Nanobody design against a Triparma glutaredoxin domain-containing protein

The binder covers a surface of the Triparma glutaredoxin domain-containing protein where strands meet the helices and loop near the C-terminus, mixing hydrophobic side chains with several glutamates. All structures and binding outcomes here are computational predictions, not measurements.

Target sequence: MSSRTNRILLLVSENGGSTSAQQGNTRRCTDLLAAKKVCYTTVDGADVSQKSVRDRLFGISGVRGNYPQMFVMVEGSMEKVEFLGSWEKIEEMNELNDLPEEVLTKNPELVTLDMVFNECESTEK

Starting nanobody: QLQLVESGGGLVQAGGSMRLSCAASRNLGDSWMGWHRQAPGKQRELVAKIKRFLTYNADSVKGRFTISRDNTKNTVYLQMNSLKVEDTAVYYCAAFDESENRSYWGQGTQVTVSS

The two are predicted to dock like this:
Amino acid sequence: MSSRTNRILLLVSENGGSTSAQQGNTRRCTDLLAAKKVCYTTVDGADVSQKSVRDRLFGISGVRGNYPQMFVMVEGSMEKVEFLGSWEKIEEMNELNDLPEEVLTKNPELVTLDMVFNECESTEK
Amino acid sequence: QLQLVESGGGLVQAGGSMRLSCAASRNLGDSWMGWHRQAPGKQRELVAKIKRFLTYNADSVKGRFTISRDNTKNTVYLQMNSLKVEDTAVYYCAAFDESENRSYWGQGTQVTVSS
């Protein structure tokens, strides 16, 4: 069932299947989403009942076994899922939020994390 | 080389609507395209961007403007509703061509909103 607001999907691995570094990155990612007050849904790559969704997300990203991975469900639809990146890319996009407006205007290829999150469902009313 | 040709600008009453078009001379695939504007005496600012399904709208136009794209026509659109006098500006189409790692800009189209 789709909505008009975008929603973040976060592909994680809760109980094994990820390294200590990846577990740390997952915590940083969820801390970031909470700090930015962005709603998200997790998909647990280690949960057998979620294997079909996980495999589809791996197909969309082209990245297997690297956690976390962040996706956008456009208008809440699993038919319109875009891969944003693994933690390293998300951290880079978050750093772009600090760029001056004139730099962003001159470089139309740059997309900040806030540009994406501002289109997503917020935990705020 | 890539050419971007804007059309659709002009004079409109406050509260009215207008649609801008930007035709690209070739298929840009999944590249980001967008609209910027520059009002008299102000710096150019981003209005909206689109790449595949993902869109972004500046806070000043959110809920009033809609960016969309028709890849069969290599064209991006900006639907502008509930226009205000402060939307008066030259509107520029922009695209990033990933194959050339190069940004392109259109010549601009004037939008004038009268009260």
């Amino acid at each position: 069932m789709s909505s008009r607001t975008n929603r973040i999907l976060l592909l994680v691995s809760e109980n094994g299947g990820s390294t200590s570094a990846q577990q740390g990155n997952t915590r940083r990612c969820t801390d970031l989403l909470a700090a930015k007050k962005v709603c998200y849904t997790t998909v647990d790559g280690a949960d057998v009942s979620q294997k079909s969704v996980r495999d589809r997300l791996f197909g969309i990203s082209g990245v297997r076994g690297n956690y976390p991975q962040m996706f956008v469900m456009v208008e809440g639809s699993m038919e319109k899922v875009e891969f944003l990146g693994s933690w390293e890319k998300i951290e880079e996009m978050n750093e772009l939020n600090d760029l001056p407006e004139e730099v962003l205007t001159k470089n139309p290829e740059l997309v900040t994390l806030d540009m994406v999150f501002n289109e997503c469902e917020s935990t705020e009313k | 080389q890539l050419q971007l040709v804007e059309s659709g600008g002009g004079l409109v009453q406050a509260g009215g609507s207008m649609r801008l078009s930007c035709a690209a001379s070739r298929n840009l695939g999944d590249s980001w395209m967008g609209w910027h504007r520059q009002a008299p005496g102000k710096q150019r600012e981003l209005v909206a961007k689109i790449k595949r399904f993902l869109t972004y709208n500046a806070d000043s136009v959110k809920g009033r403007f809609t960016i969309s794209r028709d890849n069969t026509k290599n064209t991006v659109y900006l639907q502008m509703n509930s226009l205000k006098v402060e939307d008066t500006a030259v509107y520029y189409c922009a695209a990033f061509d990933e194959s050339e790692n190069r940004s392109y800009w259109g010549q601009g189209t004037q939008v004038t909103v009268s009260s």

Numbering runs sequentially along each chain and follows no antibody scheme. At the start, the binder's CDR2 reaches from target V72 and E82 across to M115 and E119, while CDR1 and CDR3 meet the target loop from P108 to V111. Each mutant is made from, and compared with, the best design so far.

The first mutant, R52K, changes a CDR2 arginine that forms a salt bridge with target E82. Predicted affinity is about the same, and the substitution is not kept. Lysine still touches E82 without the salt bridge, which suggests that this bridge adds little.

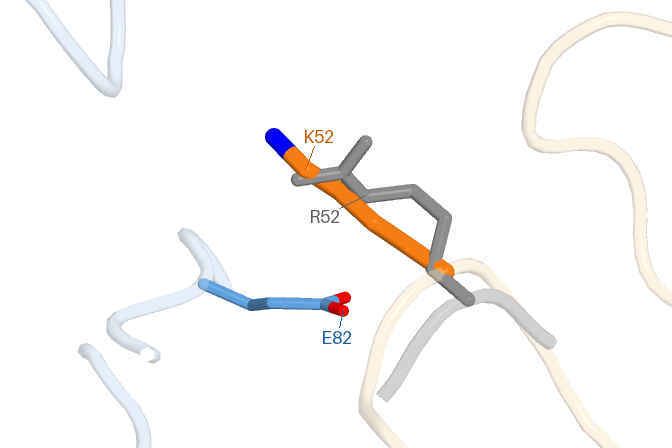
R52K beside target E82, with the old side chain in gray, the new one in orange and the target in blue. These views use one predicted model apiece and draw its polar contacts as dashes; the discussion ignores those that don't recur across predictions.

Y56R and S103R replace a CDR2 tyrosine resting on target M115 and a CDR3 serine against target P108. Computed binding goes down sharply. The binder has no reliable placement; a charge may be unwelcome at either nonpolar contact, but the two effects cannot be separated.

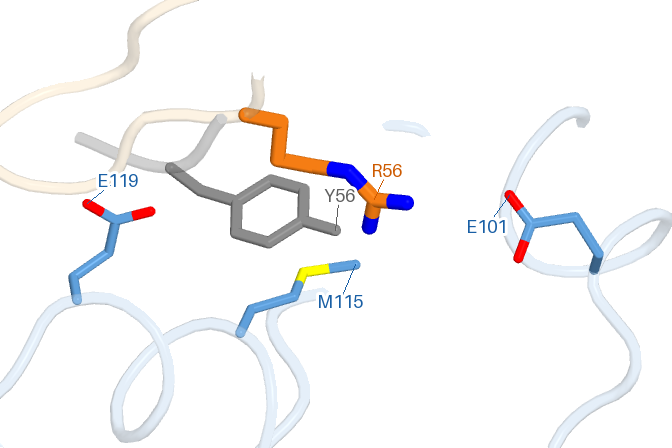
Y56R with target E101, M115 and E119.

W32V with Y56K alters the CDR1 tryptophan on target V111 and, again, the tyrosine on M115. The result is a large predicted loss. No dependable complex emerges, perhaps because valine covers less of V111, because lysine suits M115 poorly, or both.

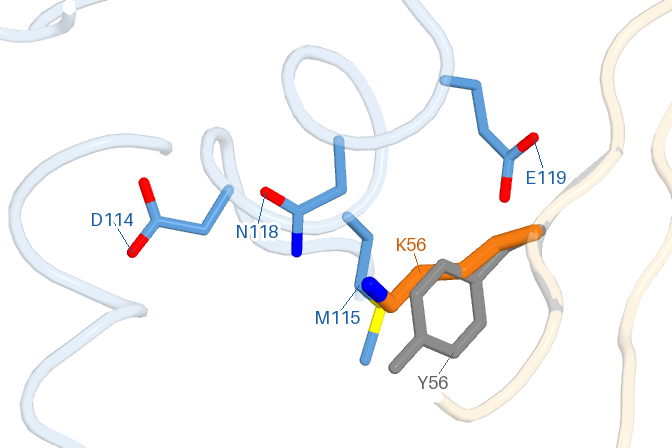
Y56K laid onto the earlier design's pose, with target D114, M115, N118 and E119.

L54V shortens a CDR2 leucine touching target V72 and E82, while F96H changes the CDR3 ring against target E109. This mutant is predicted to bind worse. The binder shifts: V54 meets target M115, H96 has no stable partner, and binder F53 gains target V72 and V116 but loses K80 and its backbone hydrogen bond to E82. Leucine's reach may help seat CDR2, though histidine could share the blame.

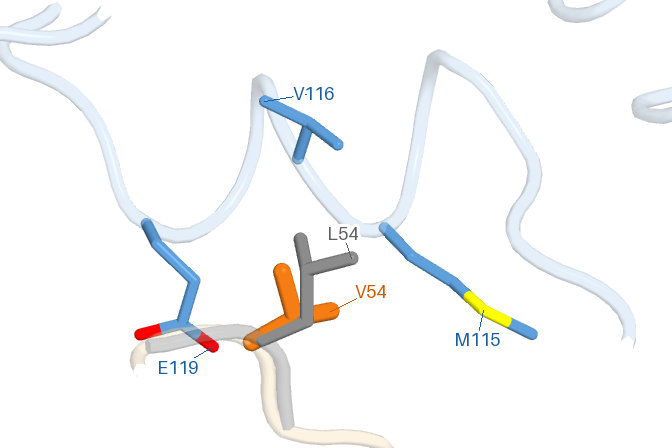
L54V with target M115, V116 and E119, the old binder laid onto the new pose.

F96Y alone adds a hydroxyl to the ring on target E109. Computed binding is essentially unchanged, so the starting design stays. Tyrosine makes the same contact, and its hydroxyl appears to offer nothing extra.

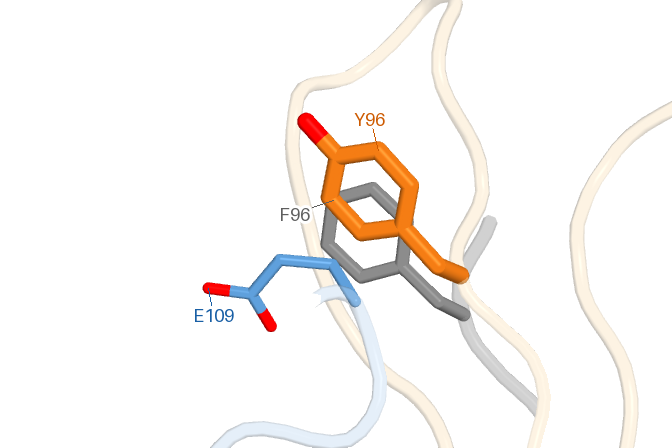
F96Y beside target E109.

K49G removes a CDR2 side chain that lies against target V111 and hydrogen bonds to the backbone of P108. Predicted affinity is much lower. The binder finds no convincing position, possibly because glycine leaves a gap against the target loop and makes the binder's backbone more flexible.

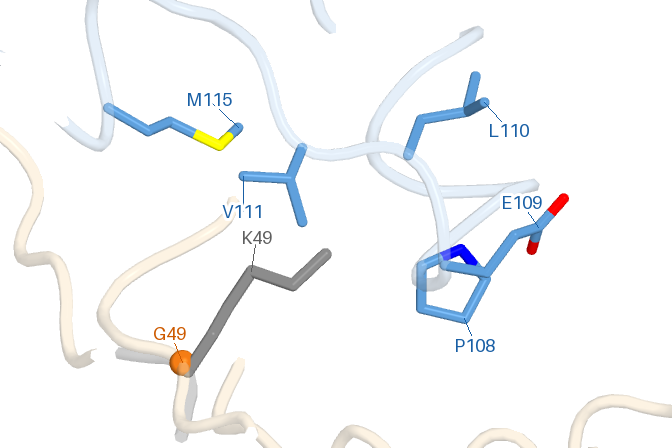
K49G with target P108, E109, L110, V111 and M115.

M33V and K51R change a CDR1 methionine with no consistent target contact and a CDR2 lysine that only grazes target E82. Together they are predicted to boost binding, and both are carried forward. R51 takes over the salt bridge to E82 from binder R52 and hydrogen bonds to the backbone of target F83. Binder L54 trades packing against E82 for a backbone hydrogen bond to it, and reaches target V116. Arginine's longer reach and multiple donors are a plausible cause, although V33 may help indirectly.

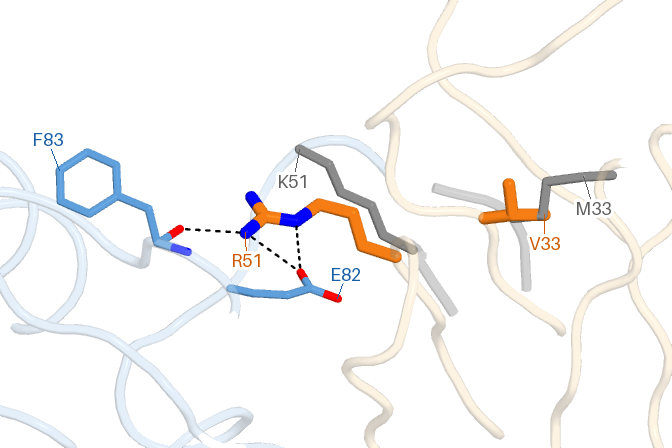
K51R and M33V with target E82 and F83.

K49I comes with F96H, replacing the lysine that now contacts target P108, V111 and M115, and the phenylalanine on E109. Predicted affinity holds about level, and neither is adopted. I49 keeps V111 without the hydrogen bond to P108, H96 stays on E109, and binder R44 leaves target T105. Set beside the glycine result, this suggests that bulk at position 49 matters more than charge.

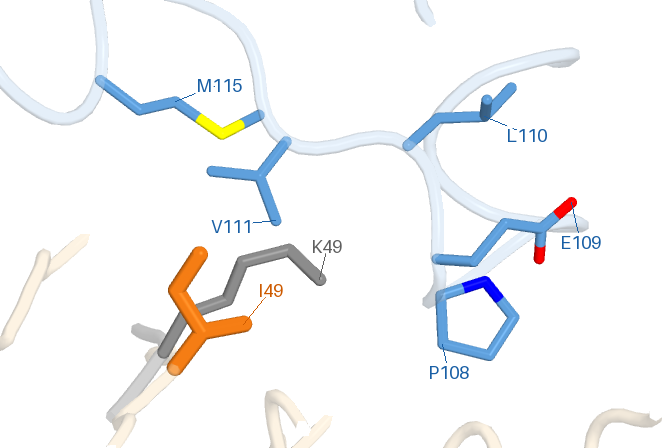
K49I with target P108, E109, L110, V111 and M115.

K49L changes the same lysine, and L54Q the leucine now nestled against target V72, V74 and V116. Computed binding goes down steeply. There is no trustworthy pose to inspect, but a polar amide among three valines is a likely cost, and leucine may also fit position 49 differently from isoleucine.

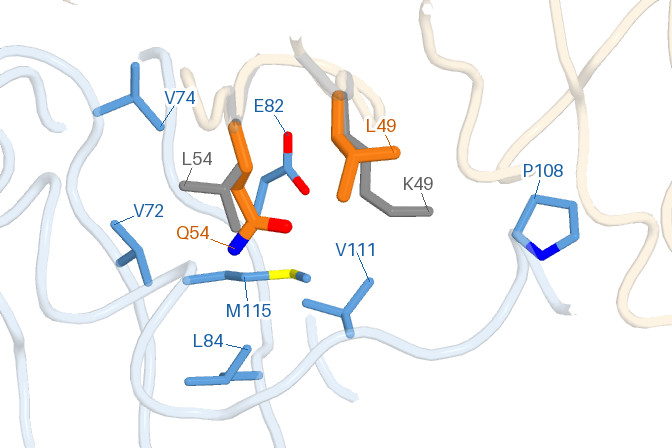
L54Q and K49L laid onto the earlier design's pose, with target V72, V74, E82, L84, P108, V111 and M115.

K49S and L54V shrink both the lysine on the target loop and the leucine among the target valines. The pair is predicted to diminish binding greatly. Placement is again uncertain; lost packing at both sites would agree with the earlier glycine and valine mutants.

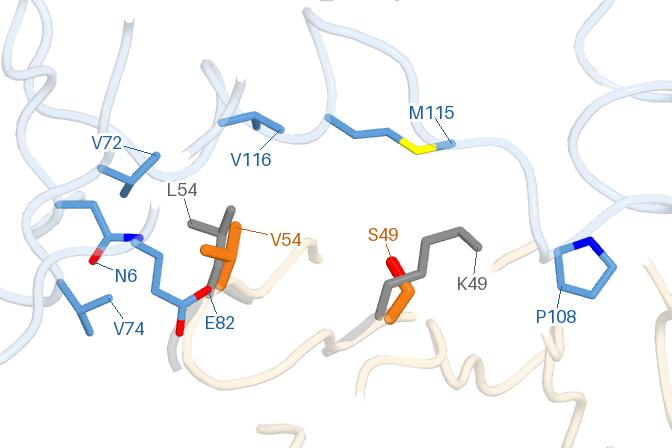
L54V and K49S with target N6, V72, V74, E82, P108, M115 and V116.

L54R changes only the leucine, which touches those valines and makes a backbone hydrogen bond to target E82. A large predicted loss follows. No credible complex forms despite the acidic E82 nearby, implying that this side chain occupies a hydrophobic site with little tolerance for a long, charged group.

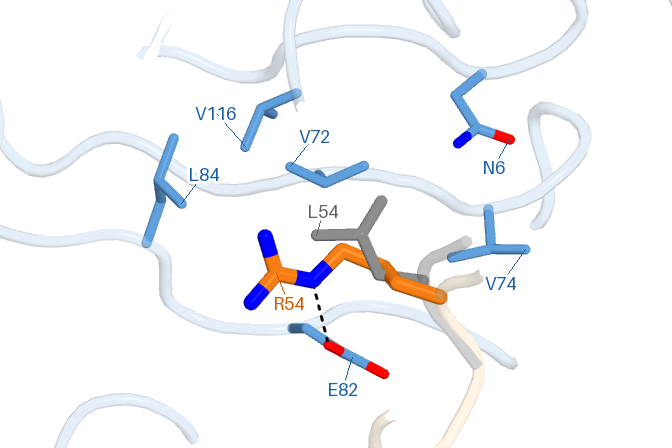
L54R with target N6, V72, V74, E82, L84 and V116.

R52G and N57R, both in CDR2, replace the arginine lying against target E82 and an asparagine whose backbone hydrogen bonds to target E119. Predicted affinity is higher, making this the best design so far. R57 adds a salt bridge to E119 and a backbone hydrogen bond to target N118, which binder Y56 and K62 also engage. G52 scarcely reaches E82, and several links lapse: the salt bridges from binder R51 to E82 and K62 to E119, and the L54 backbone bond. A better hold on the target helix may outweigh these losses, but neither substitution is tested alone.

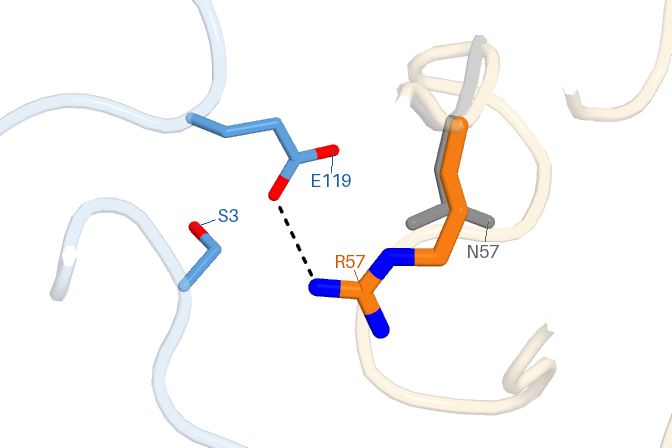
N57R with target S3 and E119.

R51K and F53I replace the arginine bonded to the backbone of target F83 and the CDR2 ring spanning target V74, K80 and E82. This mutant is predicted to bind far worse. K51 loses the F83 bond, while I53 keeps the ring's neighbors but loses the backbone hydrogen bond to E82. A looser attachment along this target strand is the likely reason.

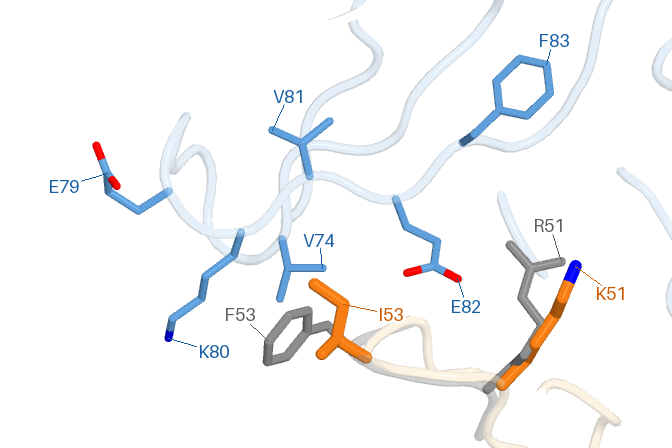
F53I and R51K with target V74, E79, K80, V81, E82 and F83.

F53I next appears with R57Y, which replaces the arginine paired with target E119. Again computed binding goes down a long way. I53 retains its packing partners and backbone bond, whereas Y57 loses the salt bridge and the bond to target N118, and binder K62 pairs with E119 instead. Losing arginine may be costly, but the substitution shared by these two mutants also suggests that isoleucine cannot match the ring's broad face.

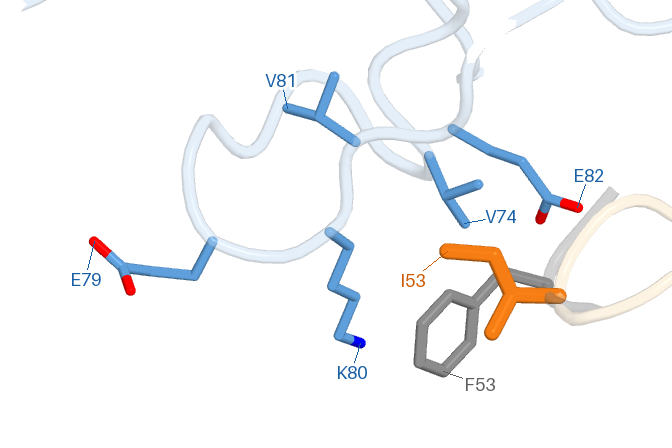
F53I with target V74, E79, K80, V81 and E82.

Y56I replaces the tyrosine touching target M115 and N118. It brings a predicted gain and is kept. I56 contacts only M115, binder D59 gains a hydrogen bond to N118, and binder K49 exchanges its V111 contact for a bond to the backbone of target L110. A compact hydrophobic side chain may suit the methionine while letting its neighbors settle.

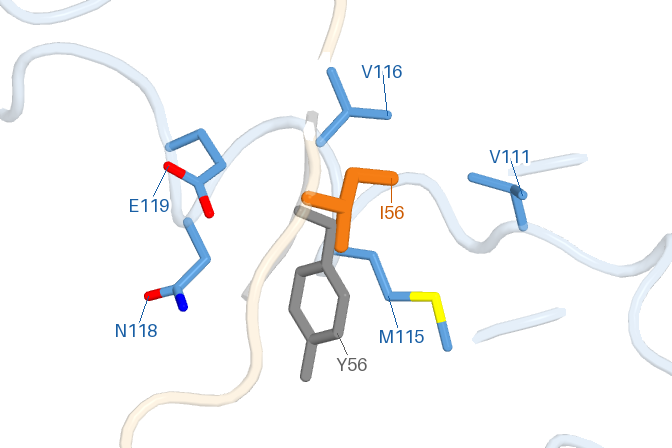
Y56I with target V111, M115, V116, N118 and E119.

I56T and F96H make the contacts with target M115 and E109 more polar. Predicted affinity is lower, and both are dropped. T56 touches M115 and V116, and H96 remains on E109, so no lost contact explains the result. A hydroxyl on a nonpolar patch is a possible cost, though histidine may contribute.

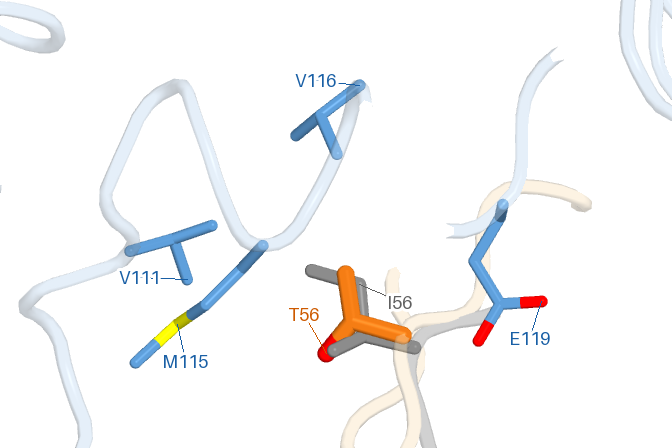
I56T with target V111, M115, V116 and E119.

The best design overall carries M33V, K51R, R52G, Y56I and N57R. It is predicted to bind far better than the start, with a confidently modelled interface.

Final nanobody: QLQLVESGGGLVQAGGSMRLSCAASRNLGDSWVGWHRQAPGKQRELVAKIRGFLTIRADSVKGRFTISRDNTKNTVYLQMNSLKVEDTAVYYCAAFDESENRSYWGQGTQVTVSS

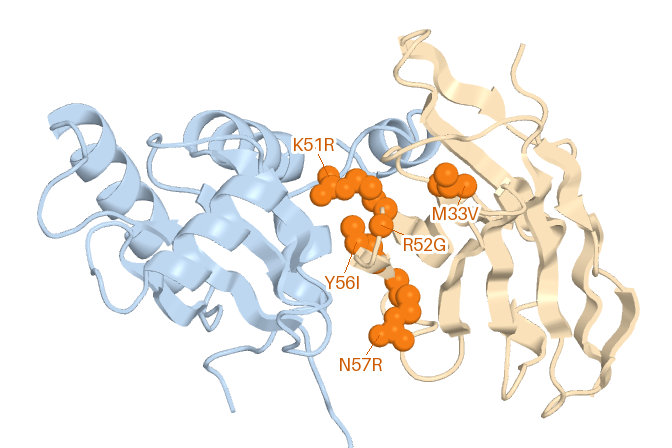
The final complex, with the target in pale blue, the binder in pale orange and side chains that differ from the start as orange spheres.

The predictions favor an interface carried by CDR2 and built around a hydrophobic center: binder F53 across target V74, K80 and E82, L54 against V72 and V74, and isoleucine at 56 on M115. Around that center they favor arginine at 51, reaching the backbone of target F83, and at 57, pairing with target E119, although each arrives with a second substitution. Binder position 49 appears to need a substantial side chain against the target's P108 to V111 loop, either lysine or, in the one pairing tried, isoleucine. Position 52 is more permissive, and 96 accepts phenylalanine or tyrosine.

The clearest things to avoid are glycine at binder position 49 and arginine at 54, each a large predicted loss alone. Paired substitutions also argue, less directly, against shorter or polar residues at 54, positively charged or small polar residues at 56, and trading the ring at 53 for isoleucine.